Designing a minibinder against a Chryseobacterium DNA repair protein

This site on a DNA repair protein from Chryseobacterium mixes two kinds of chemistry. Its helices present leucine, isoleucine and alanine right beside arginine and lysine, with asparagines in the adjoining loops. A binder has to negotiate a surface where greasy groups that tend to shed water sit next to polar groups that hold on to it.

The target sequence is: MEILVSYNTNNQSRIRITNHKEAYELIIKNWNLNIIEFQEECKVILMNKGNYVLGIYDVSKGGIDSSVVDIRIILAVALKCNATQLILVHNHPGGNLNPSSSDINITEKLKKACELLNLSLLDHLIITKHHYYSLNDENKFL

The starting binder, with 79 residues and three helices, is: RGFFADLTPEEFEELKAMGRRARNEYSDALDALEESDGEDREALERRLRQARRKYFEVFEKVLPYLGDEPFDVDYFLAQ

The two are predicted to dock like this:
Amino acid sequence: MEILVSYNTNNQSRIRITNHKEAYELIIKNWNLNIIEFQEECKVILMNKGNYVLGIYDVSKGGIDSSVVDIRIILAVALKCNATQLILVHNHPGGNLNPSSSDINITEKLKKACELLNLSLLDHLIITKHHYYSLNDENKFL
Amino acid sequence: RGFFADLTPEEFEELKAMGRRARNEYSDALDALEESDGEDREALERRLRQARRKYFEVFEKVLPYLGDEPFDVDYFLAQ
Repeated sequence: MEILVSYNTNNQSRIRITNHKEAYELIIKNWNLNIIEFQEECKVILMNKGNYVLGIYDVSKGGIDSSVVDIRIILAVALKCNATQLILVHNHPGGNLNPSSSDINITEKLKKACELLNLSLLDHLIITKHHYYSLNDENKFL
Repeated sequence: RGFFADLTPEEFEELKAMGRRARNEYSDALDALEESDGEDREALERRLRQARRKYFEVFEKVLPYLGDEPFDVDYFLAQ
């Protein structure tokens, strides 16, 4: 298995994210919009404690359940790139923004694991082409 | 209840403290290497590798609570 971390910027300016709207604006520029309505994908935004983006890691294609998303890999990537803050993002091709029980479950698991490793899971965004749902903003962060 | 239910509150906090210490040392080692002008680069790289291994040792203590399947920590350290 090969770990790849990247994000889309072509200048020296670092990107800083201070709220879930800014996170959405960044991630949509780094999503393949040709397939966003057809293929479920999961990505994680990796950030330092100054809220600067270190990279975006492509976690999975095909969904967010535990058989596709391995949070141990997310944690290993975060540890290697010196991230302290993470935002989990996945799309719903059908357009429904409501989190599933699987979305909530993986969020809770990742949040607790982050606490033990001195990392912070700041949010989980469910996105579509034009809209997003913030689990943190909607009090789904348990 | 949720995840990590087999840990007492005291054990949970001890793991968090270990994670914090390992995280800080890893960050310090990485910063030192990034700010280096080339002097003592081999020693700084050795420090970074050692700090990373210690941080992954904390990760290894957390892994059993995340799943029962094998996870190849050495593979990720080699990246």

All structures and binding changes here are computed predictions, not measurements. Each variant is built on the current lead and compared with it, beginning with the starting binder.

L77W on the binder leaves predicted binding flat. The leucine, in helix 3, only grazes target K80, and tryptophan does no more, so the large ring apparently finds no extra surface to cover. L77 stays.

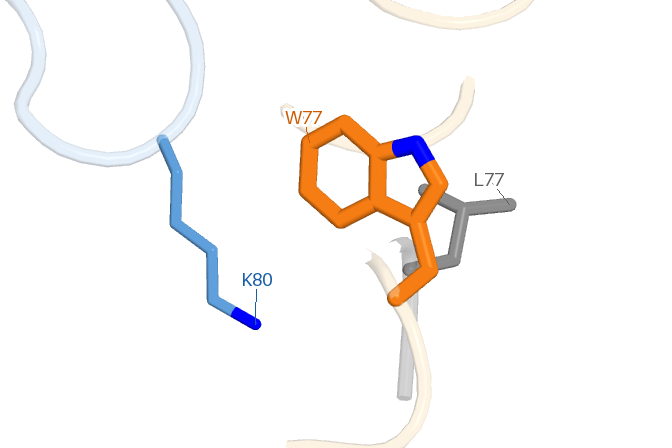
L77W beside target K80, with the old side chain in gray, the new one in orange and the target in blue. In every panel, a dashed line is a polar contact in that particular model; a bond that most other predictions lack is treated as absent in the text.

The modeled complex suggests that L15S, V62L and F71Y together loosen binding. Position 15 in helix 1 stays at the fringe of target L116, and position 62 in helix 2 still meets target L116 and L117. At loop position 71, tyrosine keeps target R72 and I73 but loses A76. Its hydroxyl may suit that nonpolar spot poorly, though no one substitution can be blamed. None is kept.

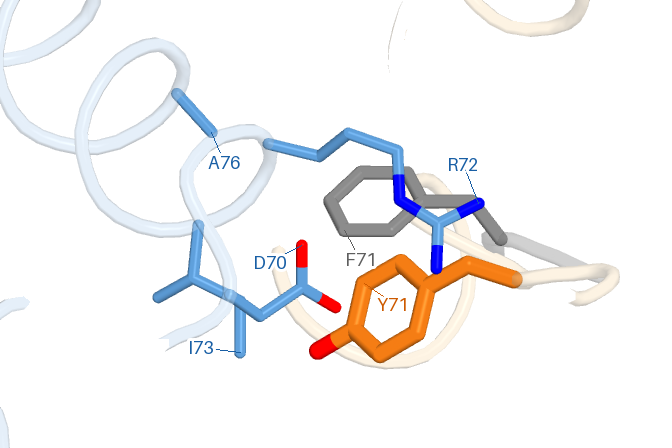
F71Y with target D70, R72, I73 and A76.

For Y26W, F59Q and F76N together, the predicted effect is strongly unfavorable. In the current lead, Y26 in helix 1 rests against target N82, F59 in helix 2 covers target L75, A76, L79 and L117, and F76 in helix 3 covers target I3, I73 and A76. The variant cannot be placed reliably on the target, so its contacts are unknown. Replacing two phenylalanines with polar amides plausibly strips away hydrophobic anchoring, although the tryptophan may contribute. The lead is unchanged.

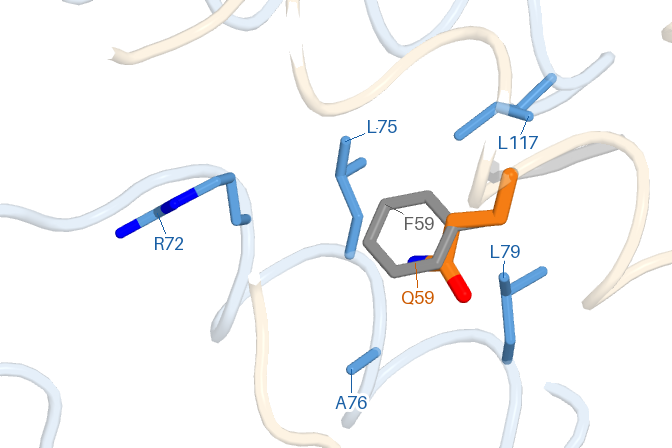
F59Q with target R72, L75, A76, L79 and L117.

Should the binder carry L66D, its affinity is expected to fall. L66, at the end of helix 2, lies against target I71, R72 and A113, and its backbone hydrogen bonds to target K109. Aspartate holds no lasting contact despite the positive charges nearby, and binder F59 also slips off target A76 and L79. The position seems to need nonpolar bulk more than a complementary charge, and the leucine stays.

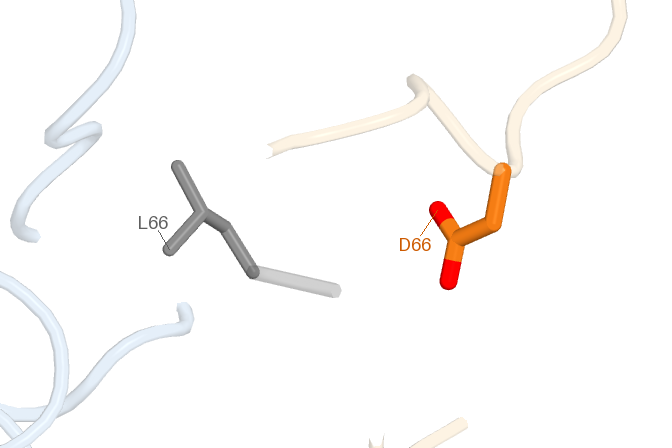
L66D, with the old binder laid onto the new pose and no target residue close enough to draw.

The R52M variant is predicted to bind the target better. Arginine at this helix 2 position puts a positive charge close to target K80, whereas methionine settles against that lysine. The likely benefit is relief of repulsion, along with a flexible nonpolar partner for the lysine's hydrocarbon stem. Binder F76 also gains side-chain contact with target K80, though binder Q79 loses its backbone hydrogen bond there. R52M joins the current lead.

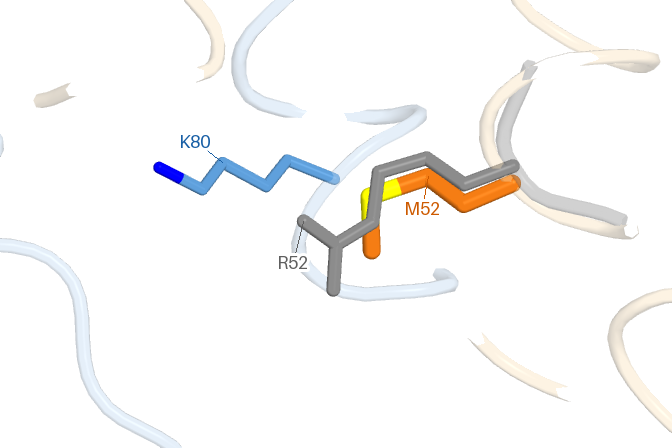
R52M beside target K80.

G19Q, V62F and F76S on the binder send predicted binding sharply down. In the lead, G19 in helix 1 sits just within reach of target L116 and N118, V62 meets target L116 and L117, and F76 covers target I3, A76, V77 and K80. No dependable bound arrangement emerges for the variant. Crowding at 19 or 62 could be responsible, as could losing the ring at 76. This set and the earlier one containing F76N both remove that ring, which is suggestive without isolating it. The set is dropped.

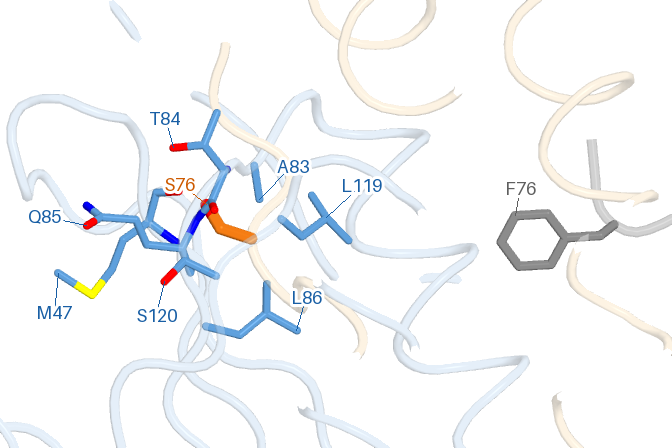
F76S, with the variant laid onto the earlier design's pose and target M47, A83, T84, Q85, L86, L119 and S120 drawn.

Modeling suggests that F56L weakens binding relative to the current lead. F56 in helix 2 spans target A76, L79 and K80, while leucine only skims L79. Binder M52, a helical turn away, loses its hold on target K80 too. Being hydrophobic is apparently not enough here, and the ring's reach and broad face seem to matter. F56 stays.

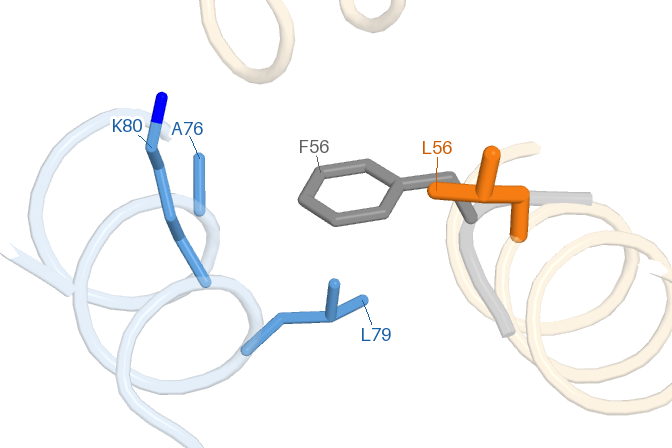
F56L with target A76, L79 and K80.

The computed effect of G67S on binding is favorable. Glycine, in the loop after helix 2, has no persistent target contact, but serine leans against target R72. Binder M52 also picks up target L79, and binder F76 shifts from target V77 and K80 toward I73. The new contact may explain the gain, and replacing glycine may also steady the loop. G67S is carried forward.

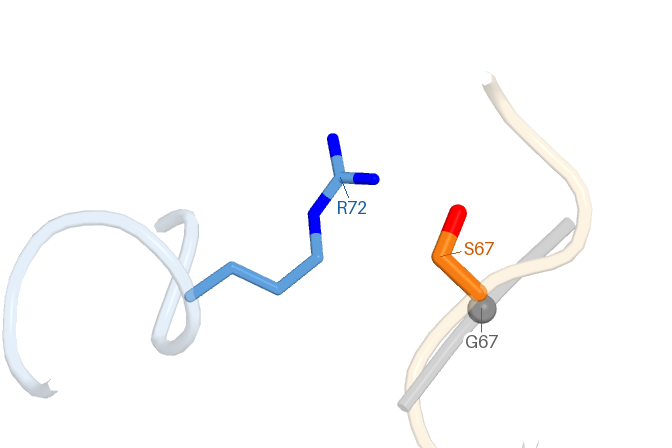
G67S beside target R72.

Should the binder carry R20K, R23S and L30R, its affinity is predicted to rise. All three lie along helix 1, facing target loops. K20 makes fuller contact with target N118 than arginine does, S23 keeps contact with N118 and adds a hydrogen bond to it, and R30 rests against target N82, which leucine hardly reaches. Polar side chains plausibly suit these asparagines, but the credit belongs to the set. All three enter the current lead.

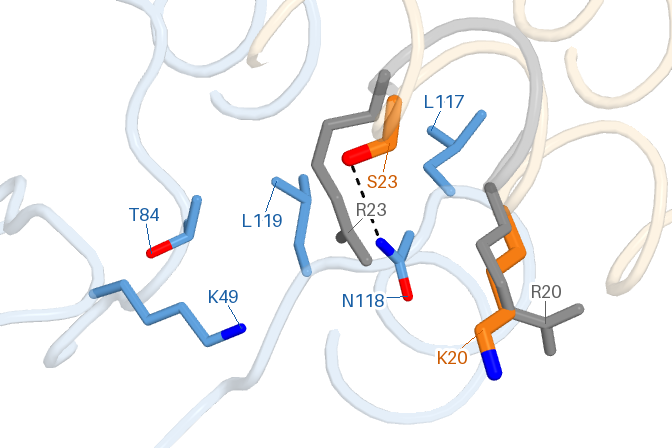
R23S and R20K with target K49, T84, L117, N118 and L119.

The L66I variant is predicted to bind about equally well. Isoleucine keeps target R72 and trades target K109, including the backbone hydrogen bond, for target I71. Taken with L66D, this suggests that a nonpolar side chain matters more here than that particular hydrogen bond. The lead keeps leucine.

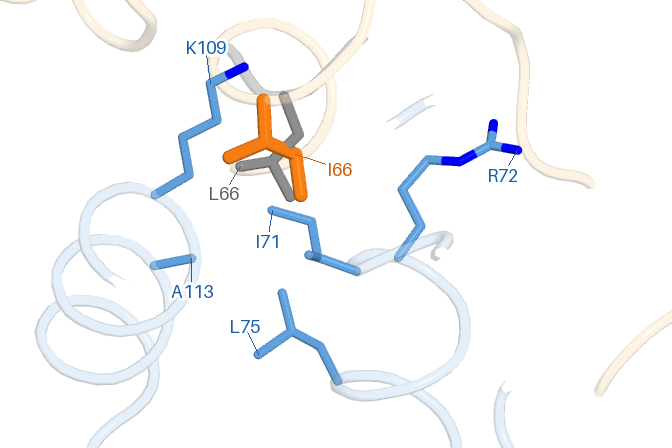
L66I with target I71, R72, L75, K109 and A113.

With A5S on the binder, computed binding is level with the current lead. Neither alanine nor serine at this spot in the N-terminal loop engages the target consistently, so the added hydroxyl has no evident partner. It is not adopted.

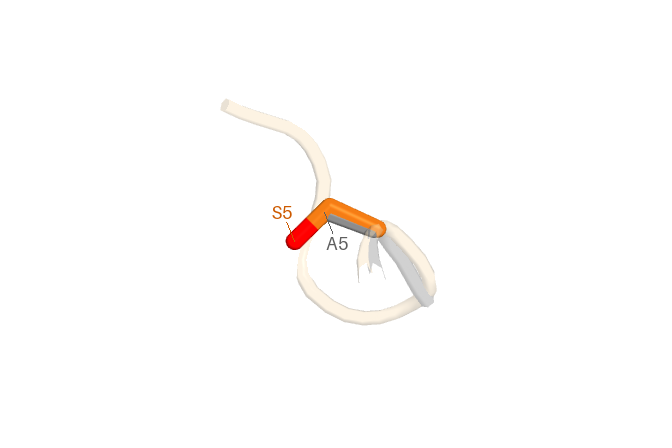
A5S, with no target residue near enough to draw.

The modeled complex suggests that L7M leaves binding essentially unchanged. The longer methionine reaches from the N-terminal loop onto target L116, which leucine only brushes. Binder F4, F12 and V62 already touch that residue, so more coverage may be redundant. L7 stays.

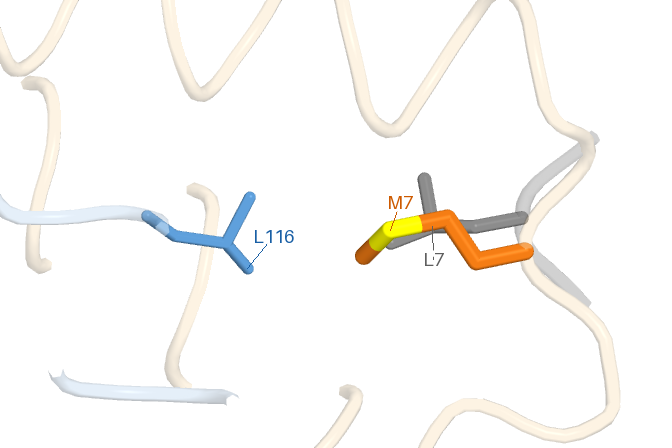
L7M beside target L116.

For F3N, the predicted effect is neutral. Phenylalanine in the N-terminal loop lies against target K109, and asparagine gives up that contact at no clear cost. Unlike binder F56, this aromatic residue appears peripheral. The lead remains as it is.

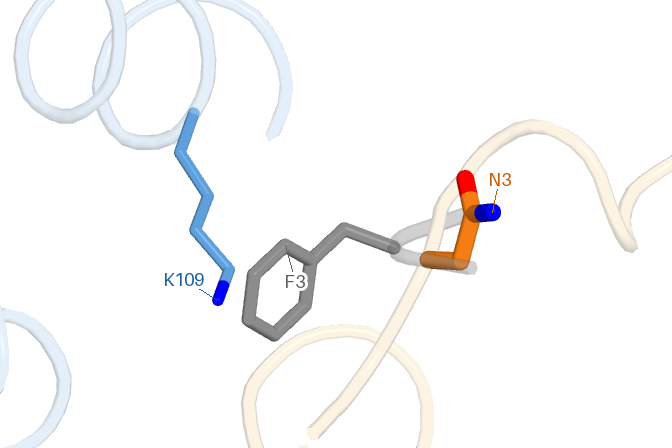
F3N with target K109.

If the binder takes on L63F, P70G and L77K, its affinity is expected to fall steeply. Position 63 in helix 2 still contacts target R72, but loop position 70 loses its backbone hydrogen bond to that arginine. Lysine at 77 remains in marginal contact with target K80, and binder V62 loses target L117 as binder V58 gains it. A floppier loop, extra bulk and a like charge near K80 are all candidates, but these modest contact changes don't fully explain so large a drop. None is kept.

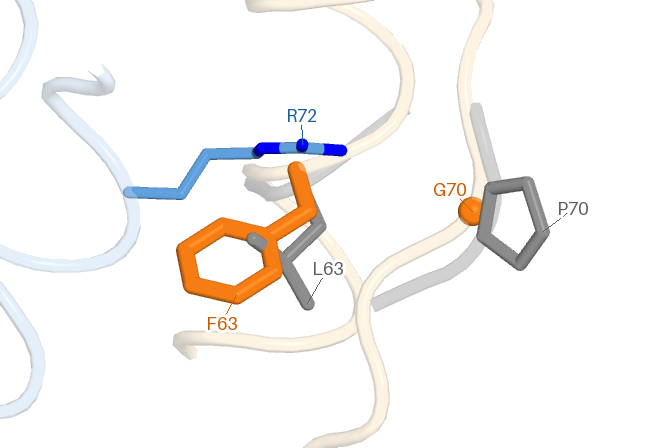
L63F and P70G with target R72.

The L15I variant binds about as well as the current lead, by prediction. Isoleucine in helix 1 makes closer contact with target L116 than leucine does. As with L7M, adding to an already covered residue seems to bring little, and L15 stays.

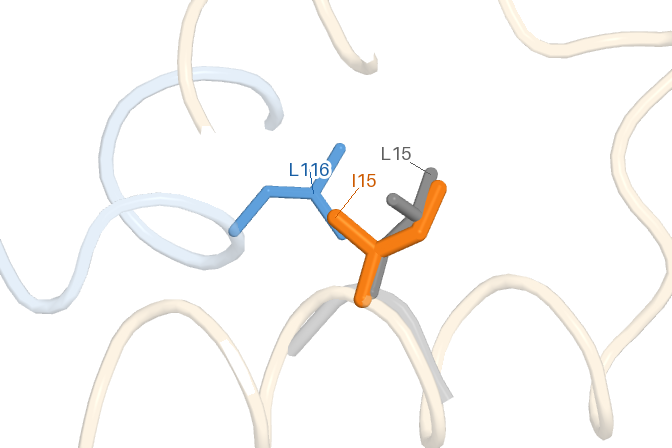
L15I beside target L116.

F3L, F12L and N24E on the binder leave predicted binding flat. L3 touches target K112 as well as K109, and L12 in helix 1 preserves the contact with target L116. Further along that helix, E24 loses the asparagine's glancing contact with target N118. Leucine appears adequate at 3 and 12, at least in this combination, but the set is not adopted.

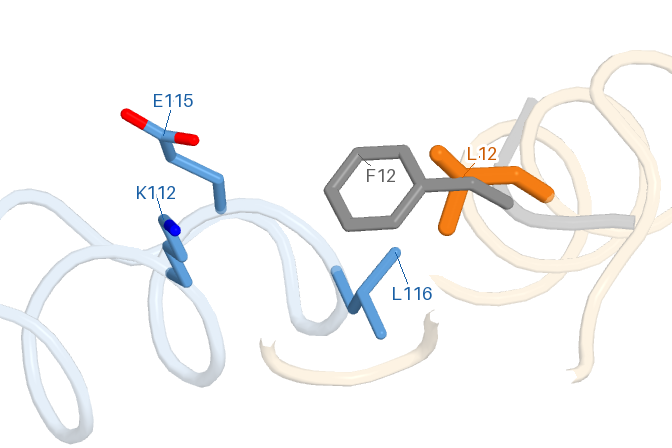
F12L with target K112, E115 and L116.

Modeling suggests that M18Q makes no real difference to binding. Neither side chain at this helix 1 position stays in touch with the target. A hydrogen bond appears between binder S27 and target N82 without evident benefit, and M18 stays.

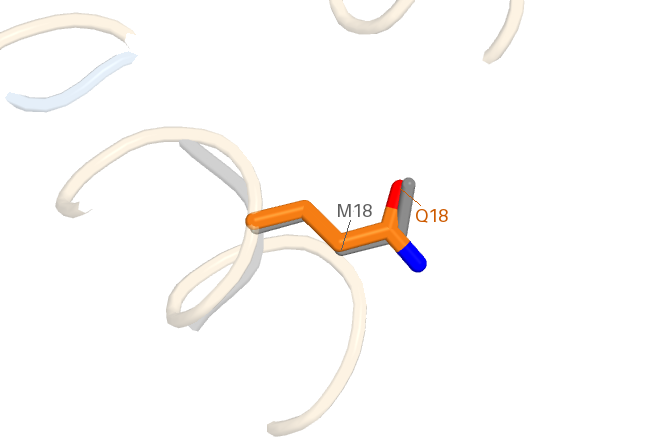
M18Q, with no target residue close enough to show.

The computed effect of F3E is negligible. Glutamate replaces the ring's contact with target K109 with a salt bridge. Such a pair, if exposed, often gains little because water already solvates both charges well. That fits the tolerance of asparagine and leucine here, and the lead keeps F3.

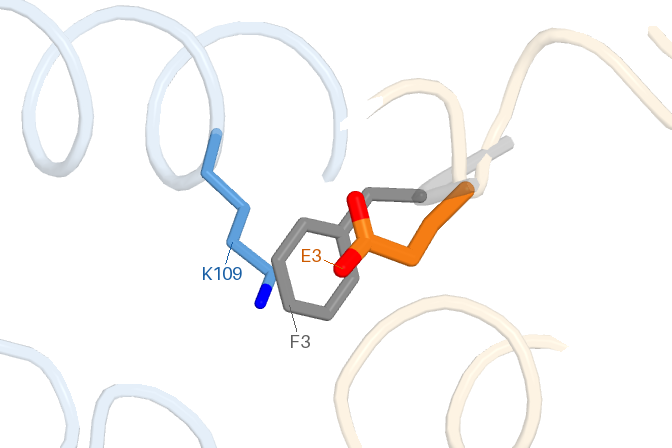
F3E beside target K109.

Should the binder combine L7M, L15I and L66I, its affinity is predicted to hold steady. M7 and I15 both close in on target L116, while I66 meets target I71 and R72 and this time retains the backbone hydrogen bond to target K109. These conservative substitutions, each neutral alone, seem to rearrange the packing without improving it. They are not carried forward.

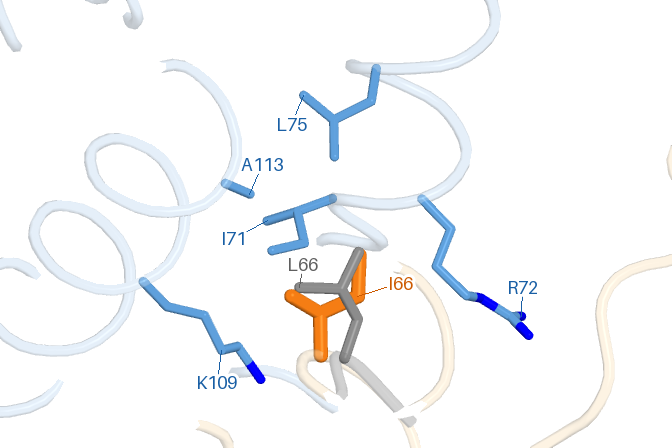
L66I in the combined variant, with target I71, R72, L75, K109 and A113.

The best design overall carries R20K, R23S, L30R, R52M and G67S. It is predicted to bind far better than the starting binder, and its interface is modeled with confidence. Its sequence is: RGFFADLTPEEFEELKAMGKRASNEYSDARDALEESDGEDREALERRLRQAMRKYFEVFEKVLPYLSDEPFDVDYFLAQ

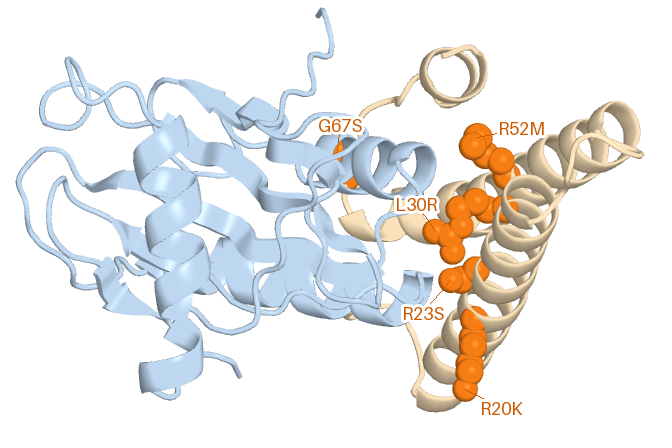
The whole final complex, with the target in pale blue, the binder in pale orange and the side chains that differ from the start as orange spheres.

The predictions favor a binder that lays a hydrophobic, largely aromatic face across target I73, L75, A76, L79, L116 and L117. Binder Y55, F56, F59 and V62 in helix 2 supply much of it, joined by F71 and F76. The case for a ring is direct at 56, while at 59, 71 and 76 the case for phenylalanine rests on contacts and combined substitutions. Position 66 does well with leucine or isoleucine.

Around that core, the predictions favor an uncharged side chain such as methionine at binder 52 beside target K80, and serine at 67 beside target R72, with the binder's E69 and P70 backbone hydrogen bonding to the same arginine. They also favor K20, S23 and R30 as a set in binder helix 1, facing target N118 and N82. They argue against a positive charge at 52, aspartate at 66 and a smaller side chain at 56, and more tentatively against polar replacements for the core phenylalanines or glycine at 70. The substitutions tried at binder 3, 5 and 18, like extra contact with target L116, bring no clear predicted gain.